# Side-chain substitutions in a nanobody against an excisionase

The target was an excisionase from Comamonadaceae.

Target sequence: MIEEAFDAFARSVAAHVACEISPCPVYLAPDRFVTIKLHAAVSGYSEAAIRSKIKEGVWSEGREYVRAPDGHVFIDREGVQRWLVRGS

Starting nanobody, numbered sequentially along the chain: QVQLVESGGGLVQAGGSLRLSCAASGFTLSDATVNWFRRAPGKEREFVAAIYEGGGRTFYTDSVQGRFTISRDHAKNTVSLQMNSLRPEDTAVYYCAAYEDIGDELYSYWGQGTRVTVSA

Computed backbone of the complex, before any changes:
């Protein structure tokens, strides 16, 4: 088996908690730009918390999220990481 | 197609007032969270104020609290920002943005901006 789906702590990027008891989908590492639902699944923030950060300006376009040409909001995981470590 | 258009910007002396308006076509603002952001010359865009869908709950950045008021007009499908006691540091291009939840996804729409200049 190609190990990229299981290797190198791909599990450390993913929410792996539920795999032991229920059917688990094949898990893939998230891309840099992810939907709010996927970011909530991998970060520990609720979808509501993520929406509030966007709507209240805690996260800004071009910093922590981007808009697709159709207006769809995607979280920039690198931007959120920078925000988390800035401390300010 | 969703379009947002800001209006009401202009030149005003410090201590004065302006009322900005955000009008939408192809979109019902009364059902959405609407924000105002601003970008001062040479600076990054910053949050100014928000009005949430439904109950009209509002939030303001600290520097404008008590001076600016965001409000909604359902009949005109507009959101306004009343700006009082203006200061030179309020000089910026002001943008309105609307946020729409479709299913589990969030969409964001922005206007072109309206310029506000506050002179000493």
């Amino acid at each position: 088996m190609i190990e990229e789906a299981f290797d190198a702590f791909a599990r450390s990027v993913a929410a792996h908690v539920a795999c032991e008891i229920s059917p688990c989908p094949v898990y893939l590492a998230p891309d840099r730009f992810v939907t709010i639902k996927l970011h909530a699944a991998v970060s520990g923030y609720s979808e509501a918390a993520i929406r509030s950060k966007i709507k209240e300006g805690v996260w800004s376009e071009g910093r922590e999220y981007v808009r697709a040409p159709d207006g769809h909001v995607f979280i920039d995981r690198e931007g959120v990481q920078r925000w988390l470590v800035r401390g300010s | 197609q969703v379009q947002l258009v800001e209006s009401g910007g202009g030149l005003v002396q410090a201590g004065g007032s302006l009322r900005l308006s955000c009008a939408a076509s192809g979109f019902t603002l009364s059902d959405a969270t609407v924000n105002w952001f601003r970008r001062a010359p040479g600076k990054e865009r910053e949050f100014v104020a928000a009005i949430y869908e439904g109950g009209g709950r509002t939030f303001y950045t600290d520097s404008v609290q008590g001076r600016f008021t965001i409000s909604r007009d359902h009949a005109k499908n507009t959101v306004s920002l009343q700006m009082n006691s203006l200061r030179p540091e309020d000089t910026a291009v002001y943008y309105c943005a609307a946020y729409e939840d479709i299913g589990d996804e969030l969409y964001s729409y922005w206007g072109q901006g309206t310029r506000v200049t506050v002179s000493a």

Every structure and binding effect described here was computed rather than measured.

## CDR3 and the target's strands

The first mutant, Y99D/Y107Q, was predicted to be highly damaging relative to the starting nanobody, the initial reference. Binder Y99 had packed against target I54 and K55 and hydrogen-bonded to Y65, while binder Y107 had covered target D70, G71 and H72. The mutant could not be placed reliably. Loss of aromatic surface was a plausible cause, although neither substitution could be blamed individually.

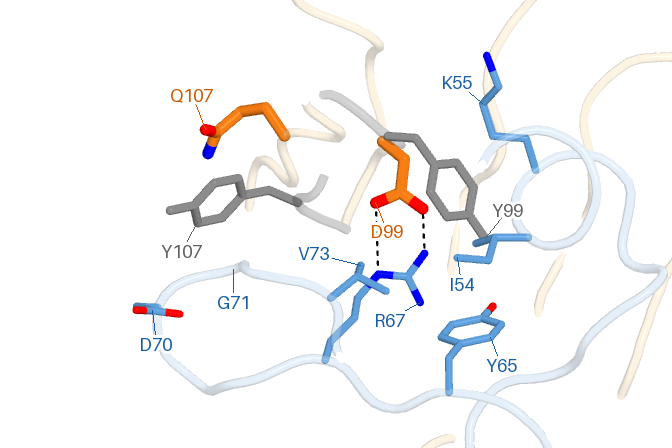
Y99D/Y107Q near target I54, K55, Y65, D70 and G71, with old side chains gray, new ones orange and target residues blue. Dashes in these pictures mark polar contacts in a single prediction; the text follows the consensus of the predictions, so the two can differ.

E105T was expected to reduce affinity. Binder E105 had both packed against and hydrogen-bonded to target H72, and with threonine the binding geometry became uncertain. The short, branched side chain may have been unable to reach the histidine.

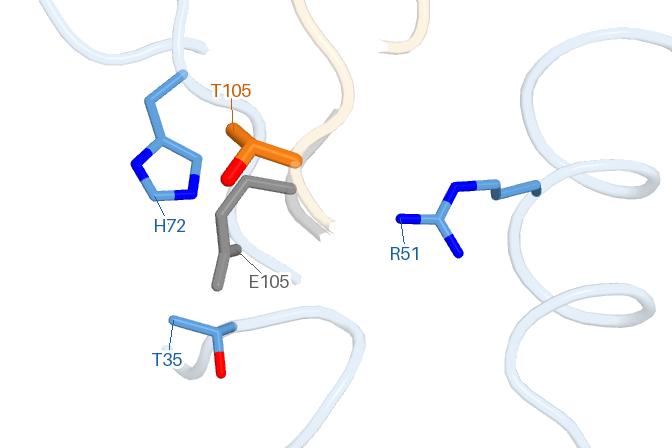
E105T beside target T35, R51 and H72.

S108N was predicted to be tolerated, with no gain to justify keeping it. The main-chain hydrogen bond to target G71 survived, as such bonds often do when a side chain changes. Asparagine added packing against target R67, while binder Y99 lost its hydrogen bond to target Y65.

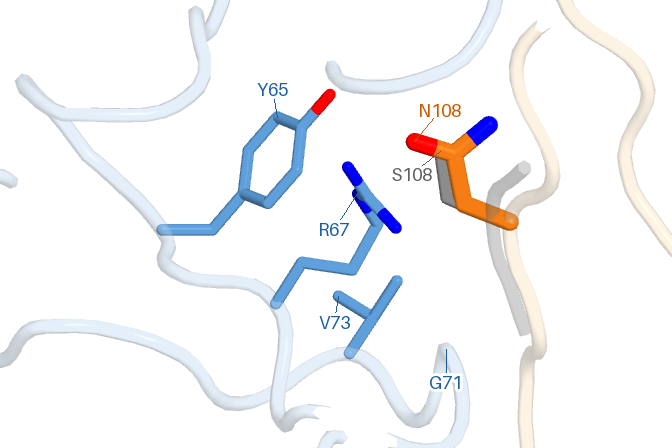
S108N beside target Y65, R67, G71 and V73.

Arginine at the same position, S108R, was expected to hurt severely. Where serine had paired with the backbone of target G71, no dependable arrangement emerged. A long cation may have crowded this site or been repelled by target R67.

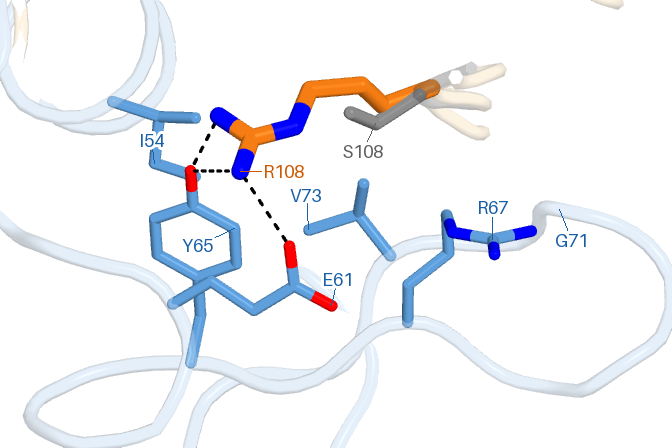
S108R among target E61, Y65, R67 and G71.

## The CDRs around target K55, E56 and H72

G56D, in CDR2, was expected to leave affinity about unchanged and was not retained. Neither glycine nor aspartate made a persistent target contact. Elsewhere, the salt bridge from binder R45 to target E61 and the packing of binder D104 against target K37 disappeared without evident cost.

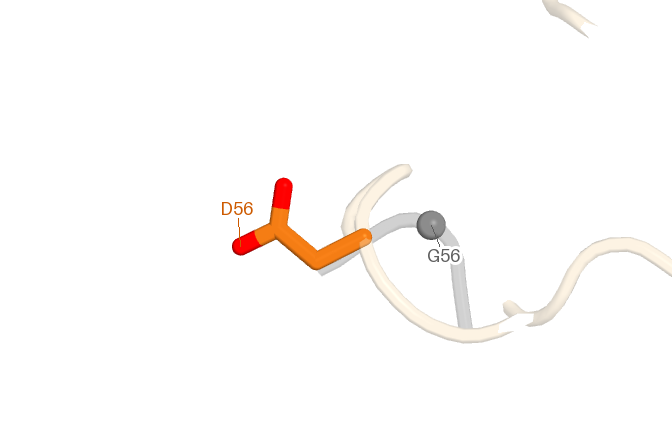
G56D, with no target residue close enough to be drawn.

The CDR1 substitution T33Q was predicted to be neutral, so threonine stayed. Glutamine preserved the packing against target K55 and added a hydrogen bond to its backbone. However, target E56 lost its packing with binder F47 and F59 and its hydrogen bond with binder Y52, which may have offset the gain.

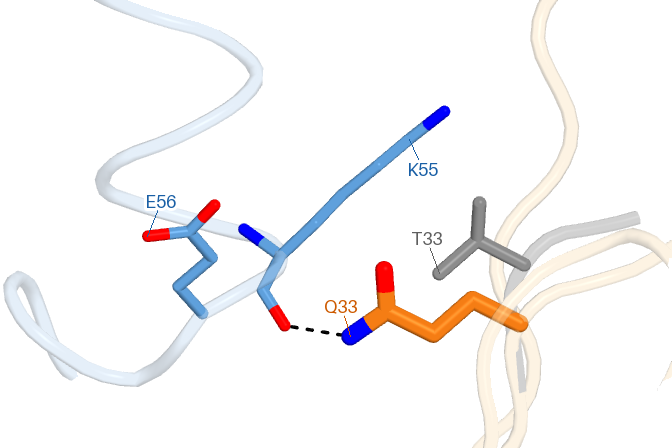
T33Q beside target K55 and E56.

Y107F was expected neither to help nor to hurt, and the reference stood. Phenylalanine still lay against target G71 and H72, though no longer D70, and binder W110 gained packing with target E61. The tyrosine hydroxyl therefore appeared dispensable.

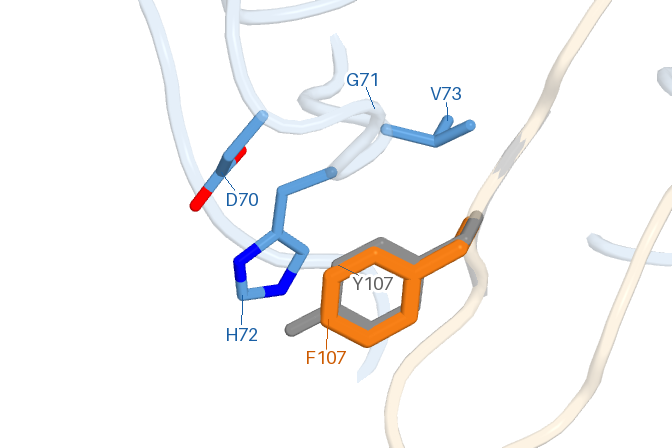
Y107F alongside target D70, G71, H72 and V73.

D101W was expected to reduce affinity sharply. Binder D101 had formed salt bridges with target R51 and K55, which lay one helical turn apart. The mutant gave no trustworthy model of the complex, probably because a bulky, neutral ring could not replace a carboxylate between two positive charges.

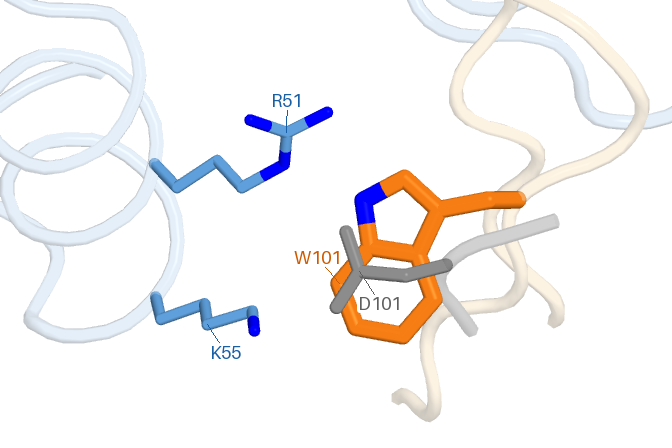
D101W laid onto the reference pose, beside target R51 and K55.

The pair Y52D/Y107N was predicted to be damaging. It removed binder Y52, which had packed against and hydrogen-bonded to target E56, along with the ring covering target D70, G71 and H72. The mutant's orientation was unresolved. Repulsion from target E56, loss of the CDR3 ring or both could have been responsible.

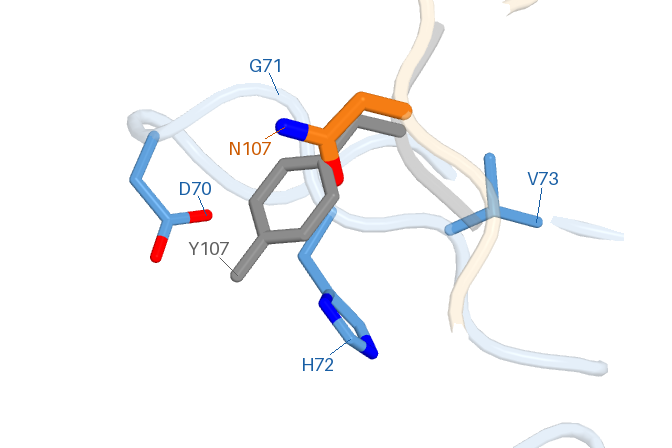
Y107N alongside target D70, G71, H72 and V73.

Y52T/G103D was expected to enhance affinity and became the reference. Threonine gave up the tyrosine's interactions with target E56, and binder position 103 had no steady partner before or after. Binder R57 now formed a salt bridge with target E56, and binder W110 packed against target E61. Meanwhile, binder N35 lost its hydrogen bond to the target K55 backbone, and binder D104 let go of target K37. The benefit thus seemed indirect and could not be assigned to either substitution.

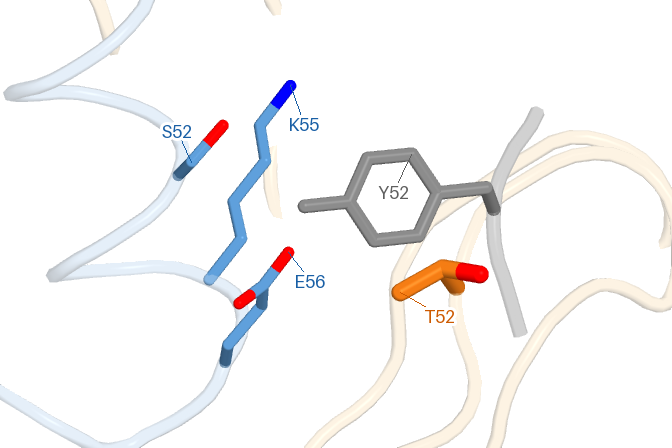
Binder Y52T near target S52, K55 and E56.

On this background, E105P/L106I was expected to hurt greatly. Binder E105 had engaged target H72, while binder L106 had nestled against target I36, I54 and V73 and paired with the V73 backbone. No convincing complex was obtained. Proline restricts the main chain and isoleucine branches close to it, so either might have distorted this pairing.

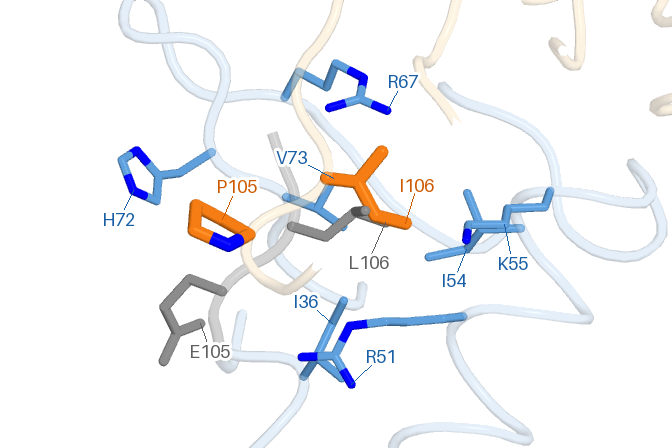
E105P/L106I among target I36, I54, H72 and V73.

T33S was predicted to be advantageous and was carried forward. Serine touched target K55 as threonine had. Binder N35 gained a hydrogen bond to the target I54 backbone and binder A50 met target E56, although the salt bridge from binder E44 to target R63 was lost. Removing a methyl group may have let the target helix settle closer.

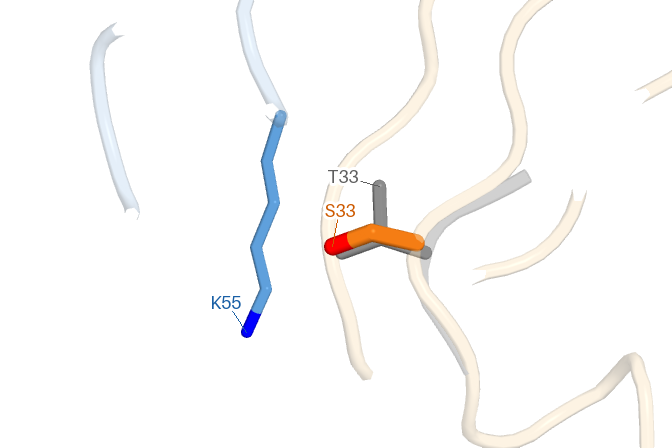
T33S beside target K55.

A large reduction in affinity was expected for S33Y. Tyrosine still rested on target K55, but the newly gained contacts of binder N35 and A50 vanished, as did the packing of binder F37 against target S60. Since flexible glutamine had been tolerated earlier, the rigid bulk of the ring was the likelier problem.

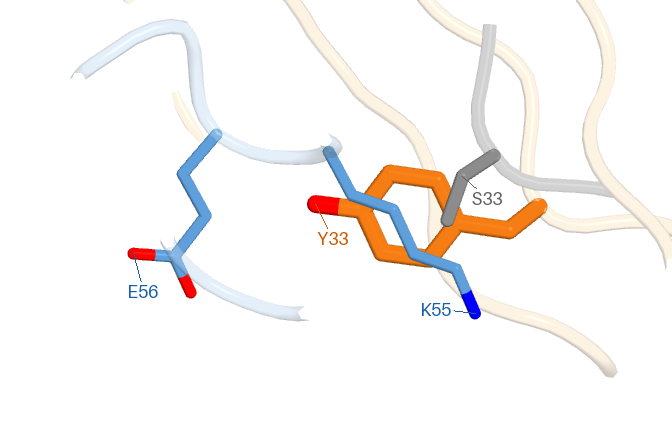
S33Y beside target K55 and E56.

## The strand edge and the charged helix

F59W/S108N was predicted to be strongly damaging. Tryptophan kept the phenylalanine's contact with target E56, and asparagine again retained the bond to target G71 while touching R67. Binder E44 regained target R63 and binder Y107 touched target D70, but binder N35 and F37 lost their contacts with target I54 and S60, respectively. The earlier tolerance of S108N cast suspicion on F59W, though the background had since changed.

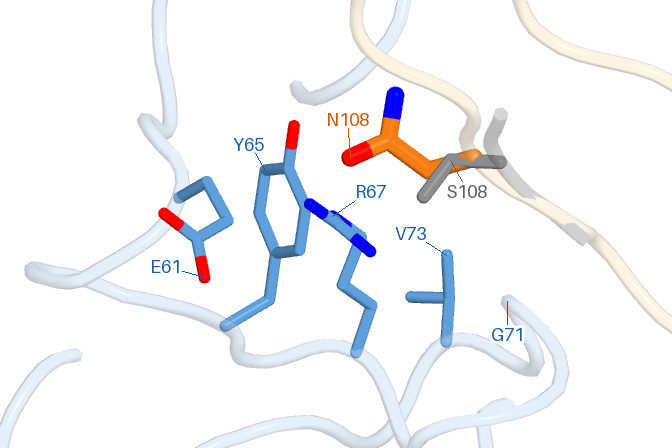
S108N among target E61, Y65, R67, G71 and V73.

S108F was expected to hurt. Phenylalanine kept the main-chain bond to target G71, packed against target E61 and R67, and hydrogen-bonded to R67 through its own backbone. Yet binder W110 lost its packing with that arginine, and binder N35 its bond to target I54. The new contacts apparently came at the expense of more useful ones.

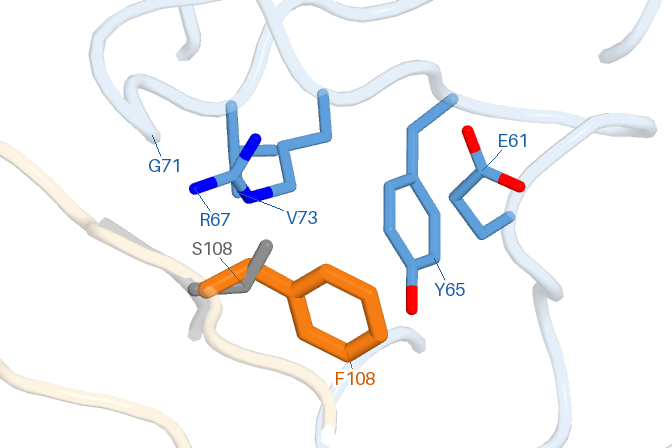
S108F among target E61, Y65, R67, G71 and V73.

E105Q was predicted to be tolerated but was not adopted. Glutamine reproduced the packing and hydrogen bond with target H72, and binder Y99 gained packing against target Y65. Together with E105T, this suggested that reach and hydrogen bonding mattered more here than charge.

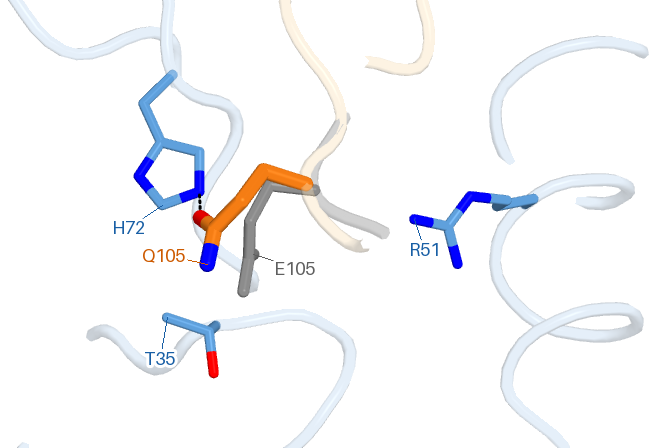
E105Q beside target T35, R51 and H72.

S33D/T52N was expected to reduce affinity substantially. Aspartate stayed against target K55 without forming a salt bridge, and asparagine found no steady partner where threonine had grazed target E56. Binder E53 lost its salt bridge to target K55, while binder N35 and A50 lost their contacts with target I54 and E56. The added acid may have disturbed this network, but the two substitutions were not separated.

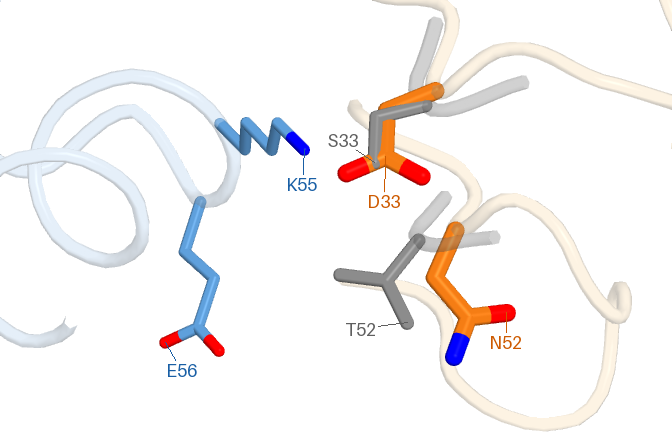
S33D/T52N near target K55 and E56.

D101E was expected to enhance affinity greatly and was kept. Glutamate retained the salt bridges to target R51 and K55 and added packing against R51. Binder D104 also gained a salt bridge to target R51, despite approaching the like-charged target E47. Binder E105 gained packing with target T35, while binder Y99 lost its packing with target K55. The extra methylene probably let the loop fit the helix better while preserving the charge pairing.

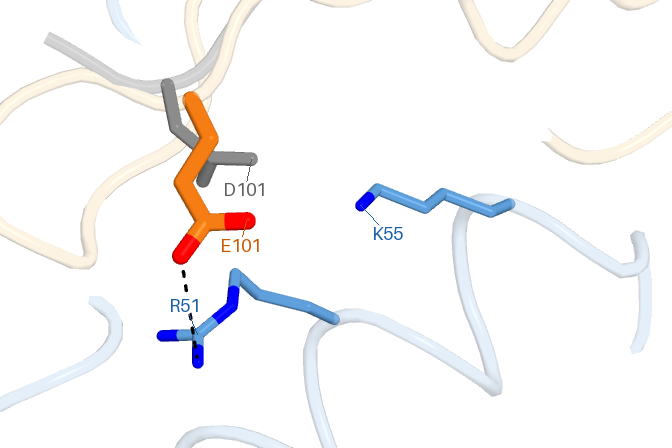
D101E beside target R51 and K55.

## The interface as a whole

The best design carried T33S/Y52T/D101E/G103D and was predicted to bind far better than the starting nanobody.

Final sequence: QVQLVESGGGLVQAGGSLRLSCAASGFTLSDASVNWFRRAPGKEREFVAAITEGGGRTFYTDSVQGRFTISRDHAKNTVSLQMNSLRPEDTAVYYCAAYEEIDDELYSYWGQGTRVTVSA

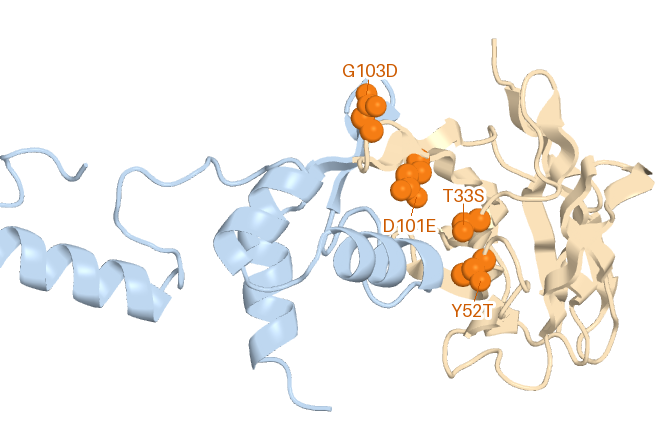
The final complex, with the target pale blue, the binder pale orange and the side chains of T33S/Y52T/D101E/G103D as orange spheres.

Against this target, the predictions favored an acid at binder position 101, preferably glutamate, to engage target R51 and K55. Along the target's strands, they favored a long polar side chain at binder 105, an aromatic ring at 107 and a compact residue at 108. Binder Y99 and L106 supplied hydrophobic packing around target I54, although each was changed only as part of a pair. Facing target K55 and E56, serine was preferred at binder 33, with N35, E53 and F59 left in place, and threonine at 52 was favored together with aspartate at 103.

The predictions argued against large aromatic side chains at binder 33, 101 and 108, arginine at 108 and threonine at 105. They also suggested caution with any substitution that might disturb the backbone pairing with target G71 and V73 or draw binder N35 away from target I54.